An aspartate at the end of a helix, just ahead of a glycine and leucine in a short loop, marked this site on the addiction module antitoxin from Pseudomonas. The binder was a nanobody.

Target sequence: MVDTELGLIAGKVDLRHFELLLEGTSIRAPALIEALREHLVDGLTASEAWTKHGVNMSQFSRRLDVIRAEHRRAATLSEFYPKR

Starting nanobody: EVQLVESGGGLVQAGGSLRLFCAASGFAFADYNMAWLRQAPGKRREWVALINTRDRTHYADSVKDRFTISRDNAKNTVSLQMNSLKPEDTAIYFCARSDAGEYDLWGQGTQVTVSS

Structure prediction before any mutation:
Amino acid sequence: MVDTELGLIAGKVDLRHFELLLEGTSIRAPALIEALREHLVDGLTASEAWTKHGVNMSQFSRRLDVIRAEHRRAATLSEFYPKR
Amino acid sequence: EVQLVESGGGLVQAGGSLRLFCAASGFAFADYNMAWLRQAPGKRREWVALINTRDRTHYADSVKDRFTISRDNAKNTVSLQMNSLKPEDTAIYFCARSDAGEYDLWGQGTQVTVSS
């Protein structure tokens, strides 16, 4: 198993993984969600993604950190759910 | 040696078409997202298009519906088909490798000049 201490790697996040992480946050703005998805799942740079969707840089950065925090929380919780 | 080499640039009249190629060597090409960027004289380098490892494509608004990025993992190439060219498309075009949402390898660029 790859080390869970590795962060979310832009462009390499599975779409379903992103959706599950998003569900654990309060992020709801559609443009922000699309920018985050295109960065994490599809691999645009952060600035390409927020510029394309007209999202404020600071808002994008804060919400990216929220998703990263949820990722770390989920990784810790996974210790209590056996894999199939 | 790890490198990217662009080709296919040149002079074209407005409304014309041009196809750029980027040959990659020295790395596992299929594992990386690839992009085209461009830099006009006196301006900052700007993103044009990206193709990820699953062949999903994204374009800057200024080129959407006119340019098409594609990749051939068997030949380690990425290409940019540019249609309906405008004088504002005049720039040096760079191929870039993207890793973890950052560009870490660049070609030397190929000049595209669109005359009115």

All structures and effects here were computed, not measured, with each effect resting on a structure prediction model's interface score. Numbering runs sequentially along each chain, without an antibody scheme.

The aspartate, target Asp42, initially formed a salt bridge with binder Arg56. Binder His58 hydrogen-bonded to target Asp42 and Lys52 and lay against Glu38, Asp42 and Leu44. Binder Trp47 and Leu50 also covered that leucine. From CDR3, Asp99 paired with target Lys12, and Tyr103 rested on target Thr45 and Glu48. Each candidate was built from, and compared with, the best design so far, called the template.

## Candidate 1: Tyr59Phe

Tyr59Phe, in CDR2, came out level with the template by the score and was not kept. Either ring only grazed target Lys52, so the hydroxyl appeared to contribute little.

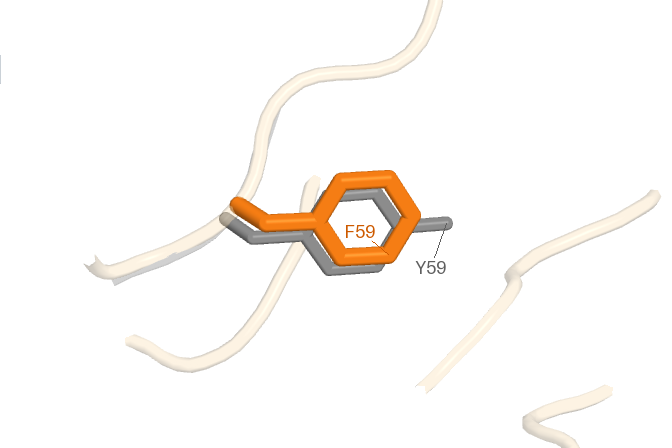
Tyr59Phe is shown with the old side chain gray and the new one orange; target residues, blue in close-ups, are too distant to appear here. Each close-up shows one of several predicted models, with close polar atoms joined by dashes; the description keeps to bonds found in a majority of the models.

## Candidate 2: Arg56Tyr/Asp99Tyr/Tyr103Val

Arg56Tyr/Asp99Tyr/Tyr103Val was far inferior by the score, and the binder could not be placed reliably. The edits removed the partners of two salt bridges, to target Asp42 and Lys12, and the tyrosine that hydrogen-bonded to target Glu48. Their separate costs could not be told apart.

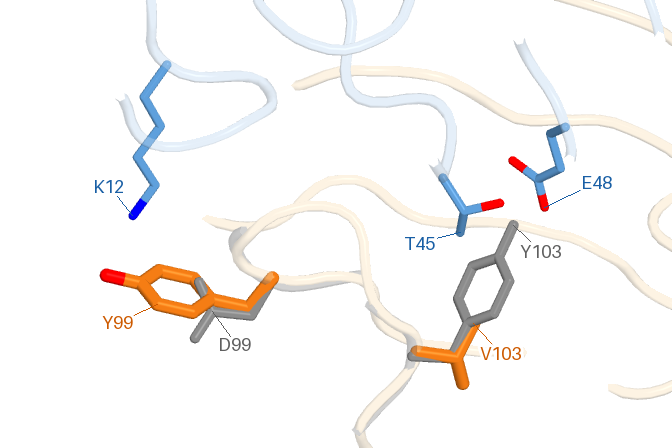
Tyr103Val and Asp99Tyr are laid onto the earlier pose beside target Lys12, Thr45 and Glu48.

## Candidate 3: Asn33Tyr

The CDR1 edit Asn33Tyr proved far inferior by the score. The asparagine had lightly touched target Gly11, Asp42 and Gly43, whereas tyrosine gave no dependable pose. A position this close to the target may have lacked room for a ring.

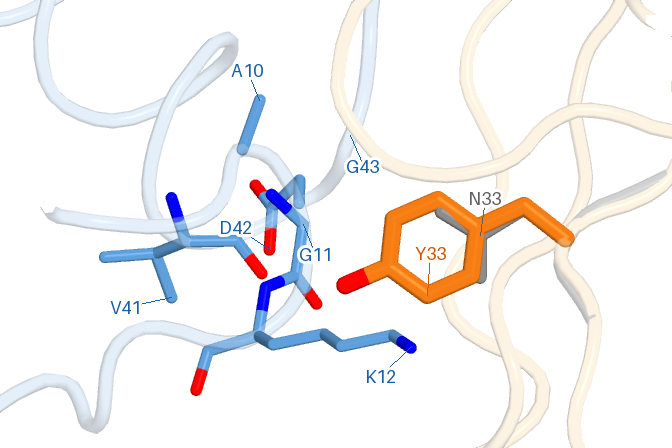
Asn33Tyr is overlaid on the earlier pose with target Ala10, Gly11, Lys12, Val41, Asp42 and Gly43.

## Candidate 4: Phe29Ile

Phe29Ile, also in CDR1, left the score essentially unchanged. Neither side chain held a contact with the target. Elsewhere, binder Asn33 gained a hydrogen bond to the backbone of target Asp42, and binder Asn52 gained one to the same residue, without evident benefit. The starting design remained the template.

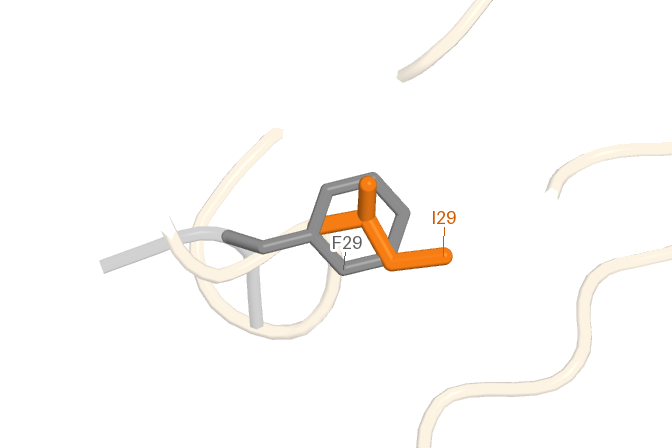
Phe29Ile is shown with no target residue near enough to draw.

## Candidate 5: Arg56Thr

With Arg56Thr in CDR2, the design was superior by the score and became the template. The salt bridge to target Asp42 gave way to a glancing touch, so the contacts alone did not explain the gain. Possibly a short side chain fitted more easily than a long, flexible one beside an aspartate already engaged by binder His58.

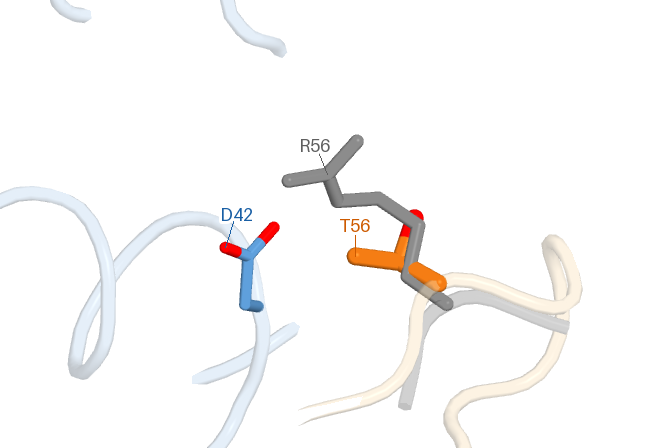
Arg56Thr appears beside target Asp42.

## Candidate 6: Ala100Leu

By the score, Ala100Leu in CDR3 was inferior to the new template. Leucine skimmed target Ile9 and Ala10 just as alanine had, so the added hydrophobic bulk apparently found no pocket to fill.

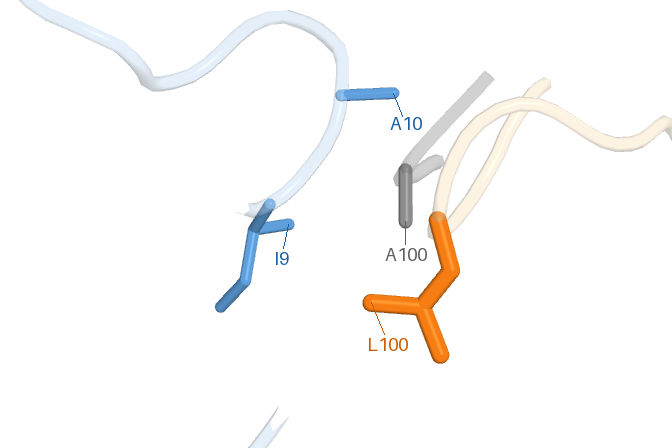
Ala100Leu is shown with target Ile9 and Ala10.

## Candidate 7: Arg54Ile

Arg54Ile yielded an inferior design by the score. This CDR2 arginine had hydrogen-bonded to the backbone of target Val41. Isoleucine, whose side chain has no hydrogen-bond donor, made no lasting contact, and the missing bond was the likely cost.

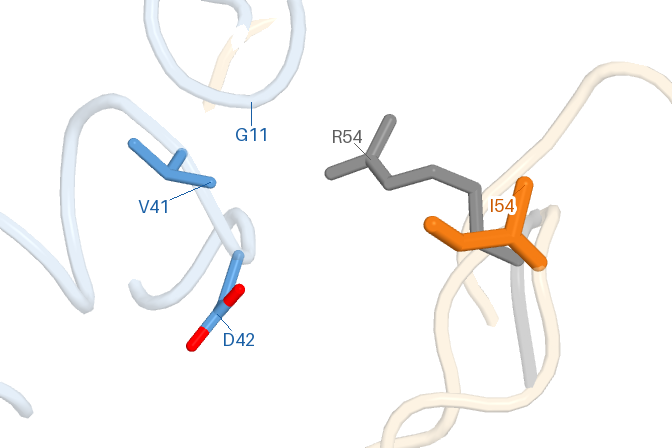
Arg54Ile appears with target Gly11, Val41 and Asp42.

## Candidate 8: Ser98Gln

The score rated Ser98Gln, in CDR3, inferior. Serine had only brushed target Gly43, while glutamine reached its backbone with a hydrogen bond. The extra bond left the loss unexplained, though confining a longer polar side chain can cost more than one bond returns.

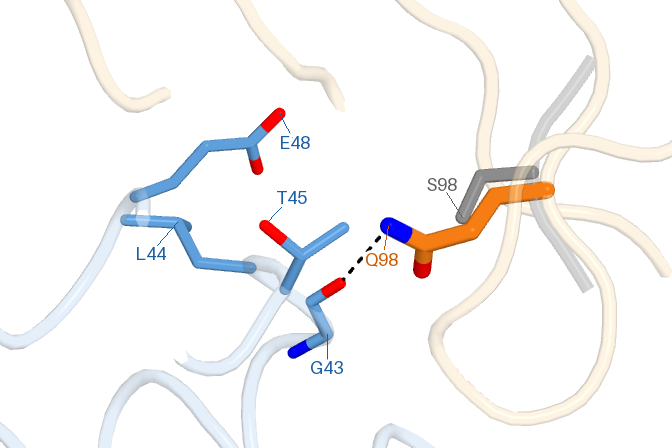
Ser98Gln is drawn with target Gly43, Leu44, Thr45 and Glu48.

## Candidate 9: Asp31Glu/His58Phe/Ser98Asp

Together, Asp31Glu/His58Phe/Ser98Asp were far inferior by the score, and no trustworthy pose emerged. Phenylalanine could not supply the hydrogen bonds that binder His58 made to target Asp42 and Lys52. That made it a plausible cause, since binder Asp31 had no stable contact and Ser98 only a faint one, but the added charge at 98 could also have mattered.

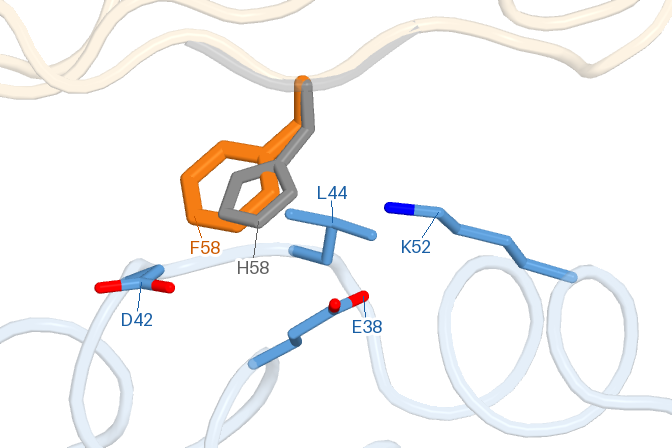
His58Phe is laid onto the earlier pose among target Glu38, Asp42, Leu44 and Lys52.

## Candidate 10: Asp31His/Asn52Thr/Glu102Ser

Asp31His/Asn52Thr/Glu102Ser, one edit in each CDR, was far inferior by the score and left the binder's placement uncertain. In the template, binder Asn52 hydrogen-bonded to the backbone of target Asp42, while binder Glu102 merely grazed target Thr45 and binder Asp31 held no contact. Losing the backbone bond may have hurt, though this candidate did not isolate it.

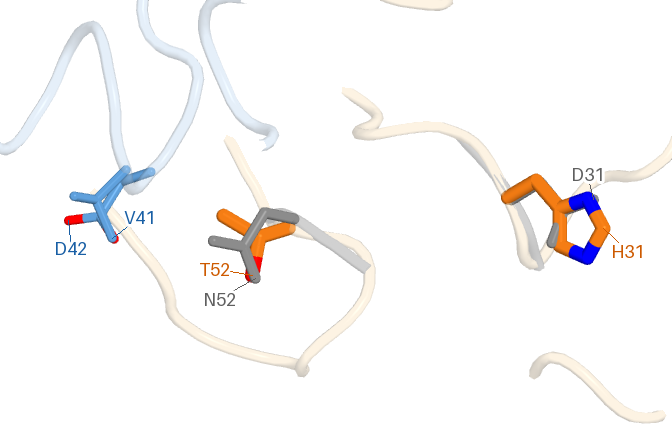
Asn52Thr and Asp31His are overlaid on the earlier pose with target Val41 and Asp42.

## Candidate 11: Leu50Phe

Leu50Phe, in CDR2, was superior by the score and joined Thr56 in the template. Leucine had rested on target Leu44 alone, whereas phenylalanine spread across Asp42, Gly43 and Leu44. Because glycine leaves its backbone accessible, this turn probably suited a broad, flat ring.

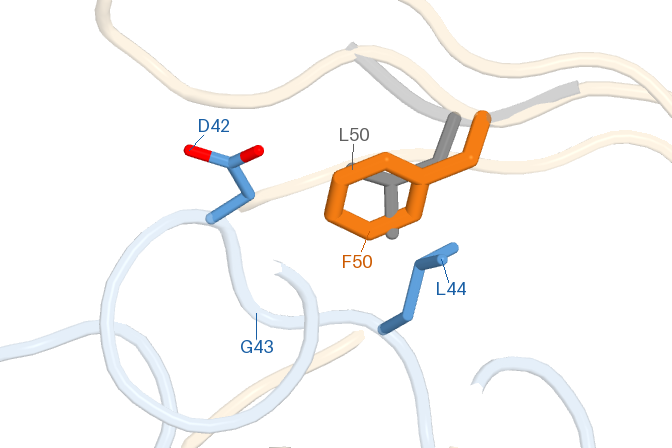
Leu50Phe is shown against target Asp42, Gly43 and Leu44.

## Candidate 12: Tyr59Phe/Ser98Gly/Glu102Lys

Tyr59Phe/Ser98Gly/Glu102Lys gave a superior design by the score, and all three edits were carried forward. Binder positions 59 and 102 still just brushed target Lys52 and Thr45, respectively, and position 98 lost its light touch on target Gly43. These contacts offered no explanation. Glycine might have relaxed CDR3, or lysine might have complemented the site's acidic residues, but no single edit could be credited.

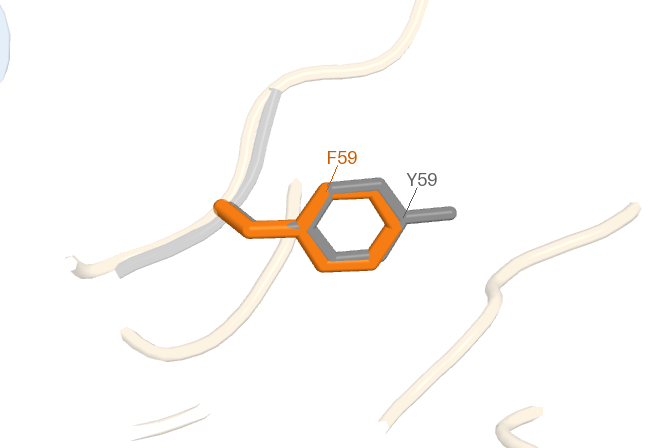
Tyr59Phe is shown with no target residue within drawing range.

## Candidate 13: Ala100Leu

On the updated template, Ala100Leu was far inferior by the score. The pose shifted, leaving leucine glancing off target Trp50 instead of Ile9 and Ala10, and binder Asp99 lost its salt bridge to target Lys12. Two losses with the same edit suggested that this part of CDR3 was better kept small.

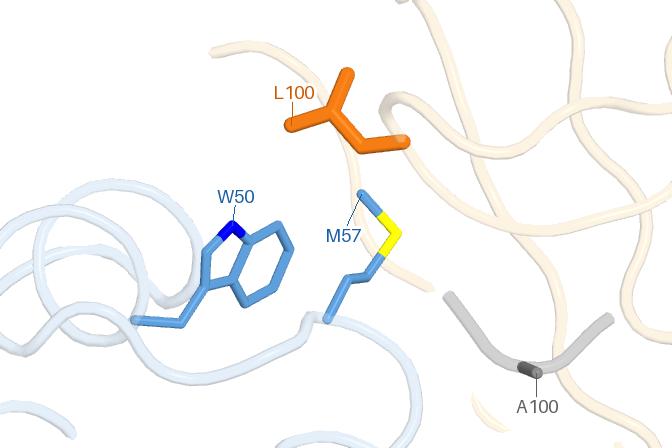
Ala100Leu appears with target Trp50 and Met57, the old binder laid onto the new pose.

## Candidate 14: Thr56His

Thr56His turned out inferior by the score. Histidine formed a hydrogen bond to target Asp42, which threonine had hardly touched. As with arginine, a larger residue that engaged the aspartate directly fared worse than threonine, perhaps because it crowded the aspartate's other partners.

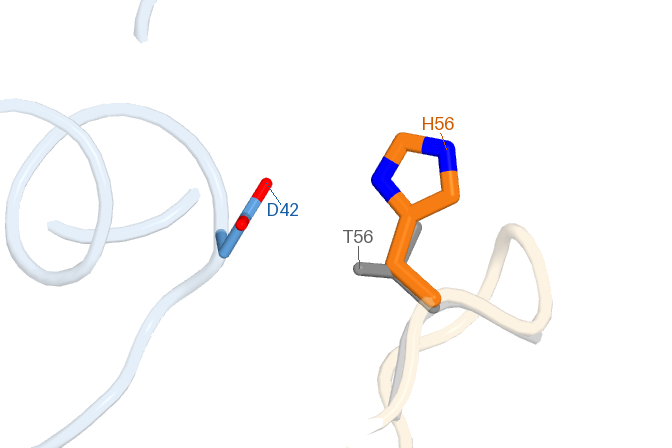
Thr56His is drawn next to target Asp42.

## Candidate 15: Phe50His/Arg54Lys/Thr56Asn

The CDR2 combination Phe50His/Arg54Lys/Thr56Asn was far inferior by the score. Binder His50 lay against target Gly43 and Leu44 and hydrogen-bonded to the Gly43 backbone, but no longer covered Asp42. Binder Lys54 did not retain the bond to the backbone of target Val41, and position 56 stayed in marginal contact with target Asp42. Either loss, or both, could have contributed.

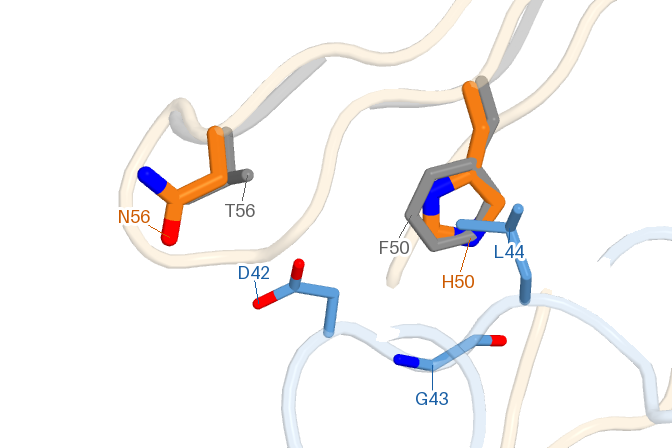
Phe50His and Thr56Asn are shown with target Asp42, Gly43 and Leu44.

## Candidate 16: Phe50Tyr

Phe50Tyr made the design far inferior by the score, with no reliable pose. Phenylalanine had fitted against target Asp42, Gly43 and Leu44, and tyrosine added only a hydroxyl. That group presumably had too little room or would have been buried without a partner.

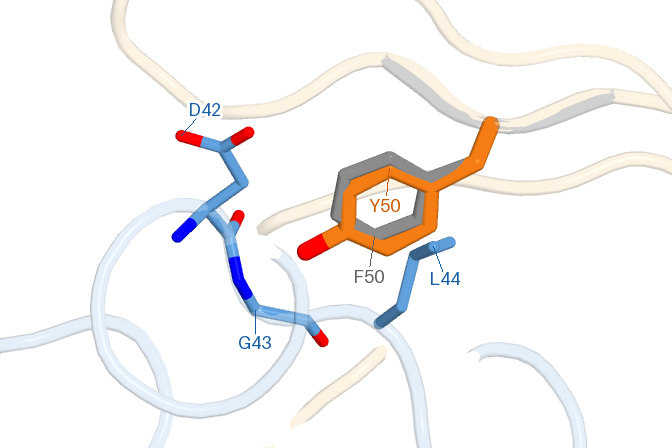
Phe50Tyr is laid onto the earlier pose beside target Asp42, Gly43 and Leu44.

## Candidate 17: Phe59His/Gly101Thr/Tyr103Phe

By the score, Phe59His/Gly101Thr/Tyr103Phe was far inferior. The binder adopted a different pose, in which the three new residues only skimmed target Ser47, Asn56 and Met57, respectively. Binder Gly101 had sat close to target Ala10, His39 and the stretch from Gly43 to Ala46, where a branched side chain might not fit. Binder Tyr103 also lost the hydroxyl suited to bonding with target Glu48. Neither explanation was tested alone.

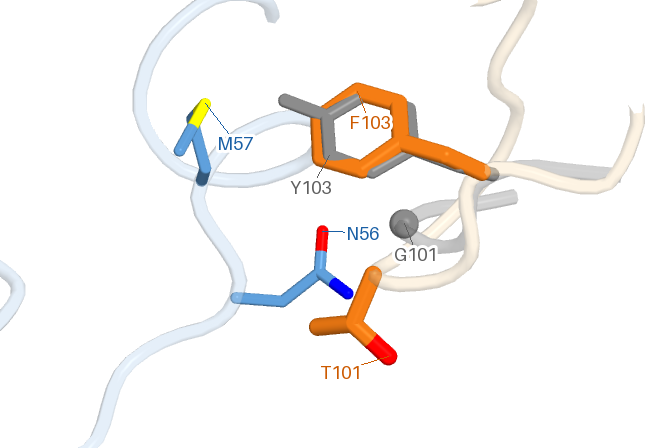
Gly101Thr and Tyr103Phe appear with target Asn56 and Met57, the old binder laid onto the new pose.

## Candidate 18: Asn52Thr

Asn52Thr on its own was far inferior by the score. Threonine made no consistent contact in place of the hydrogen bond to the backbone of target Asp42. The pose shifted, and binder Arg54 also lost its bond to the backbone of target Val41. Asparagine's longer reach seemed to hold CDR2 in register with the helix end.

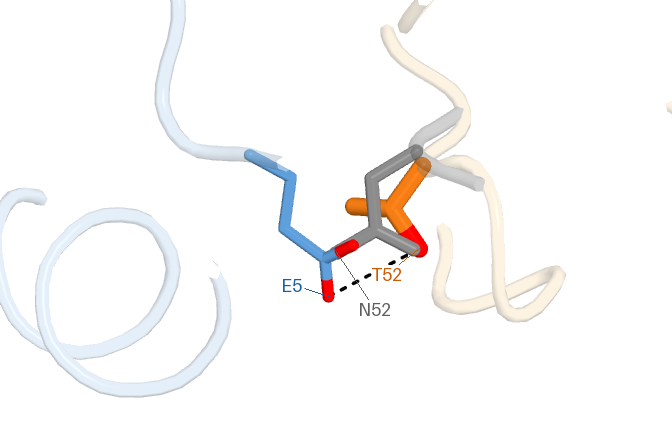
Asn52Thr is shown with target Glu5, the old binder laid onto the new pose.

## Candidate 19: Phe50Val

Phe50Val ranked far inferior by the score, and the complex could not be modelled with confidence. Valine, though hydrophobic, was probably too short to cover target Asp42, Gly43 and Leu44 as the ring had.

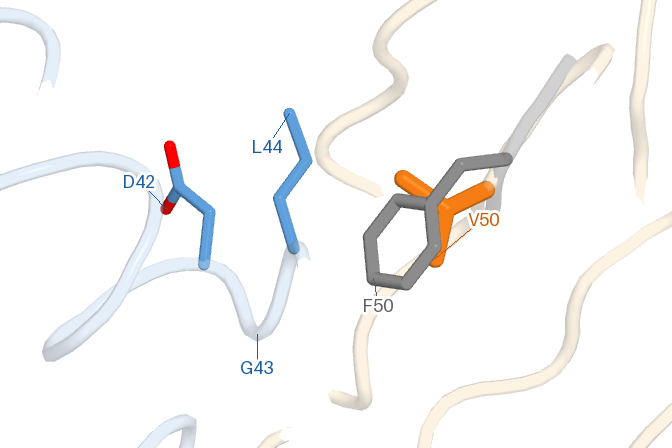
Phe50Val is drawn with target Asp42, Gly43 and Leu44.

## The resulting design

The best design was candidate 12, carrying Leu50Phe/Arg56Thr/Tyr59Phe/Ser98Gly/Glu102Lys. It was far superior to the start by the score, and its interface was predicted with confidence.

Final nanobody: EVQLVESGGGLVQAGGSLRLFCAASGFAFADYNMAWLRQAPGKRREWVAFINTRDTTHFADSVKDRFTISRDNAKNTVSLQMNSLKPEDTAIYFCARGDAGKYDLWGQGTQVTVSS

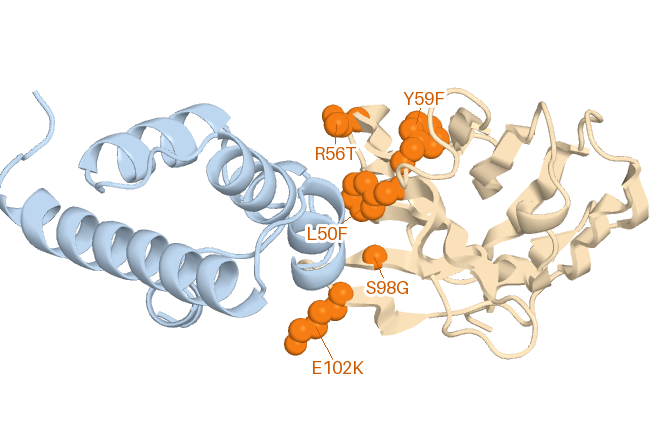
The whole final complex shows the target in pale blue and the binder in pale orange, with side chains changed from the start as orange spheres.

The predictions favored a binder that enclosed the helix end and loop from target Val41 to Thr45. At binder position 50, the best fit was a large, flat, nonpolar ring: phenylalanine surpassed leucine, while tyrosine and valine fell far behind phenylalanine. Around it, binder Asn52 and Arg54 supplied hydrogen bonds to the target backbone, and replacing either one alone was costly.

The rest of the modelled interface relied on binder His58 bonding to target Asp42 and Lys52, framework Trp47 covering target Leu44, Glu48 and Lys52, binder Asp99 pairing with target Lys12, and binder Tyr103 engaging target Thr45 and Glu48. These looked worth preserving, although none was edited alone.

The predictions also favored compact side chains nearby, namely binder Asn33, Thr56, Ala100, glycine or serine at 98, and possibly Gly101. They argued against adding bulk there merely to gain a polar contact, since new hydrogen bonds at both 56 and 98 came with inferior designs.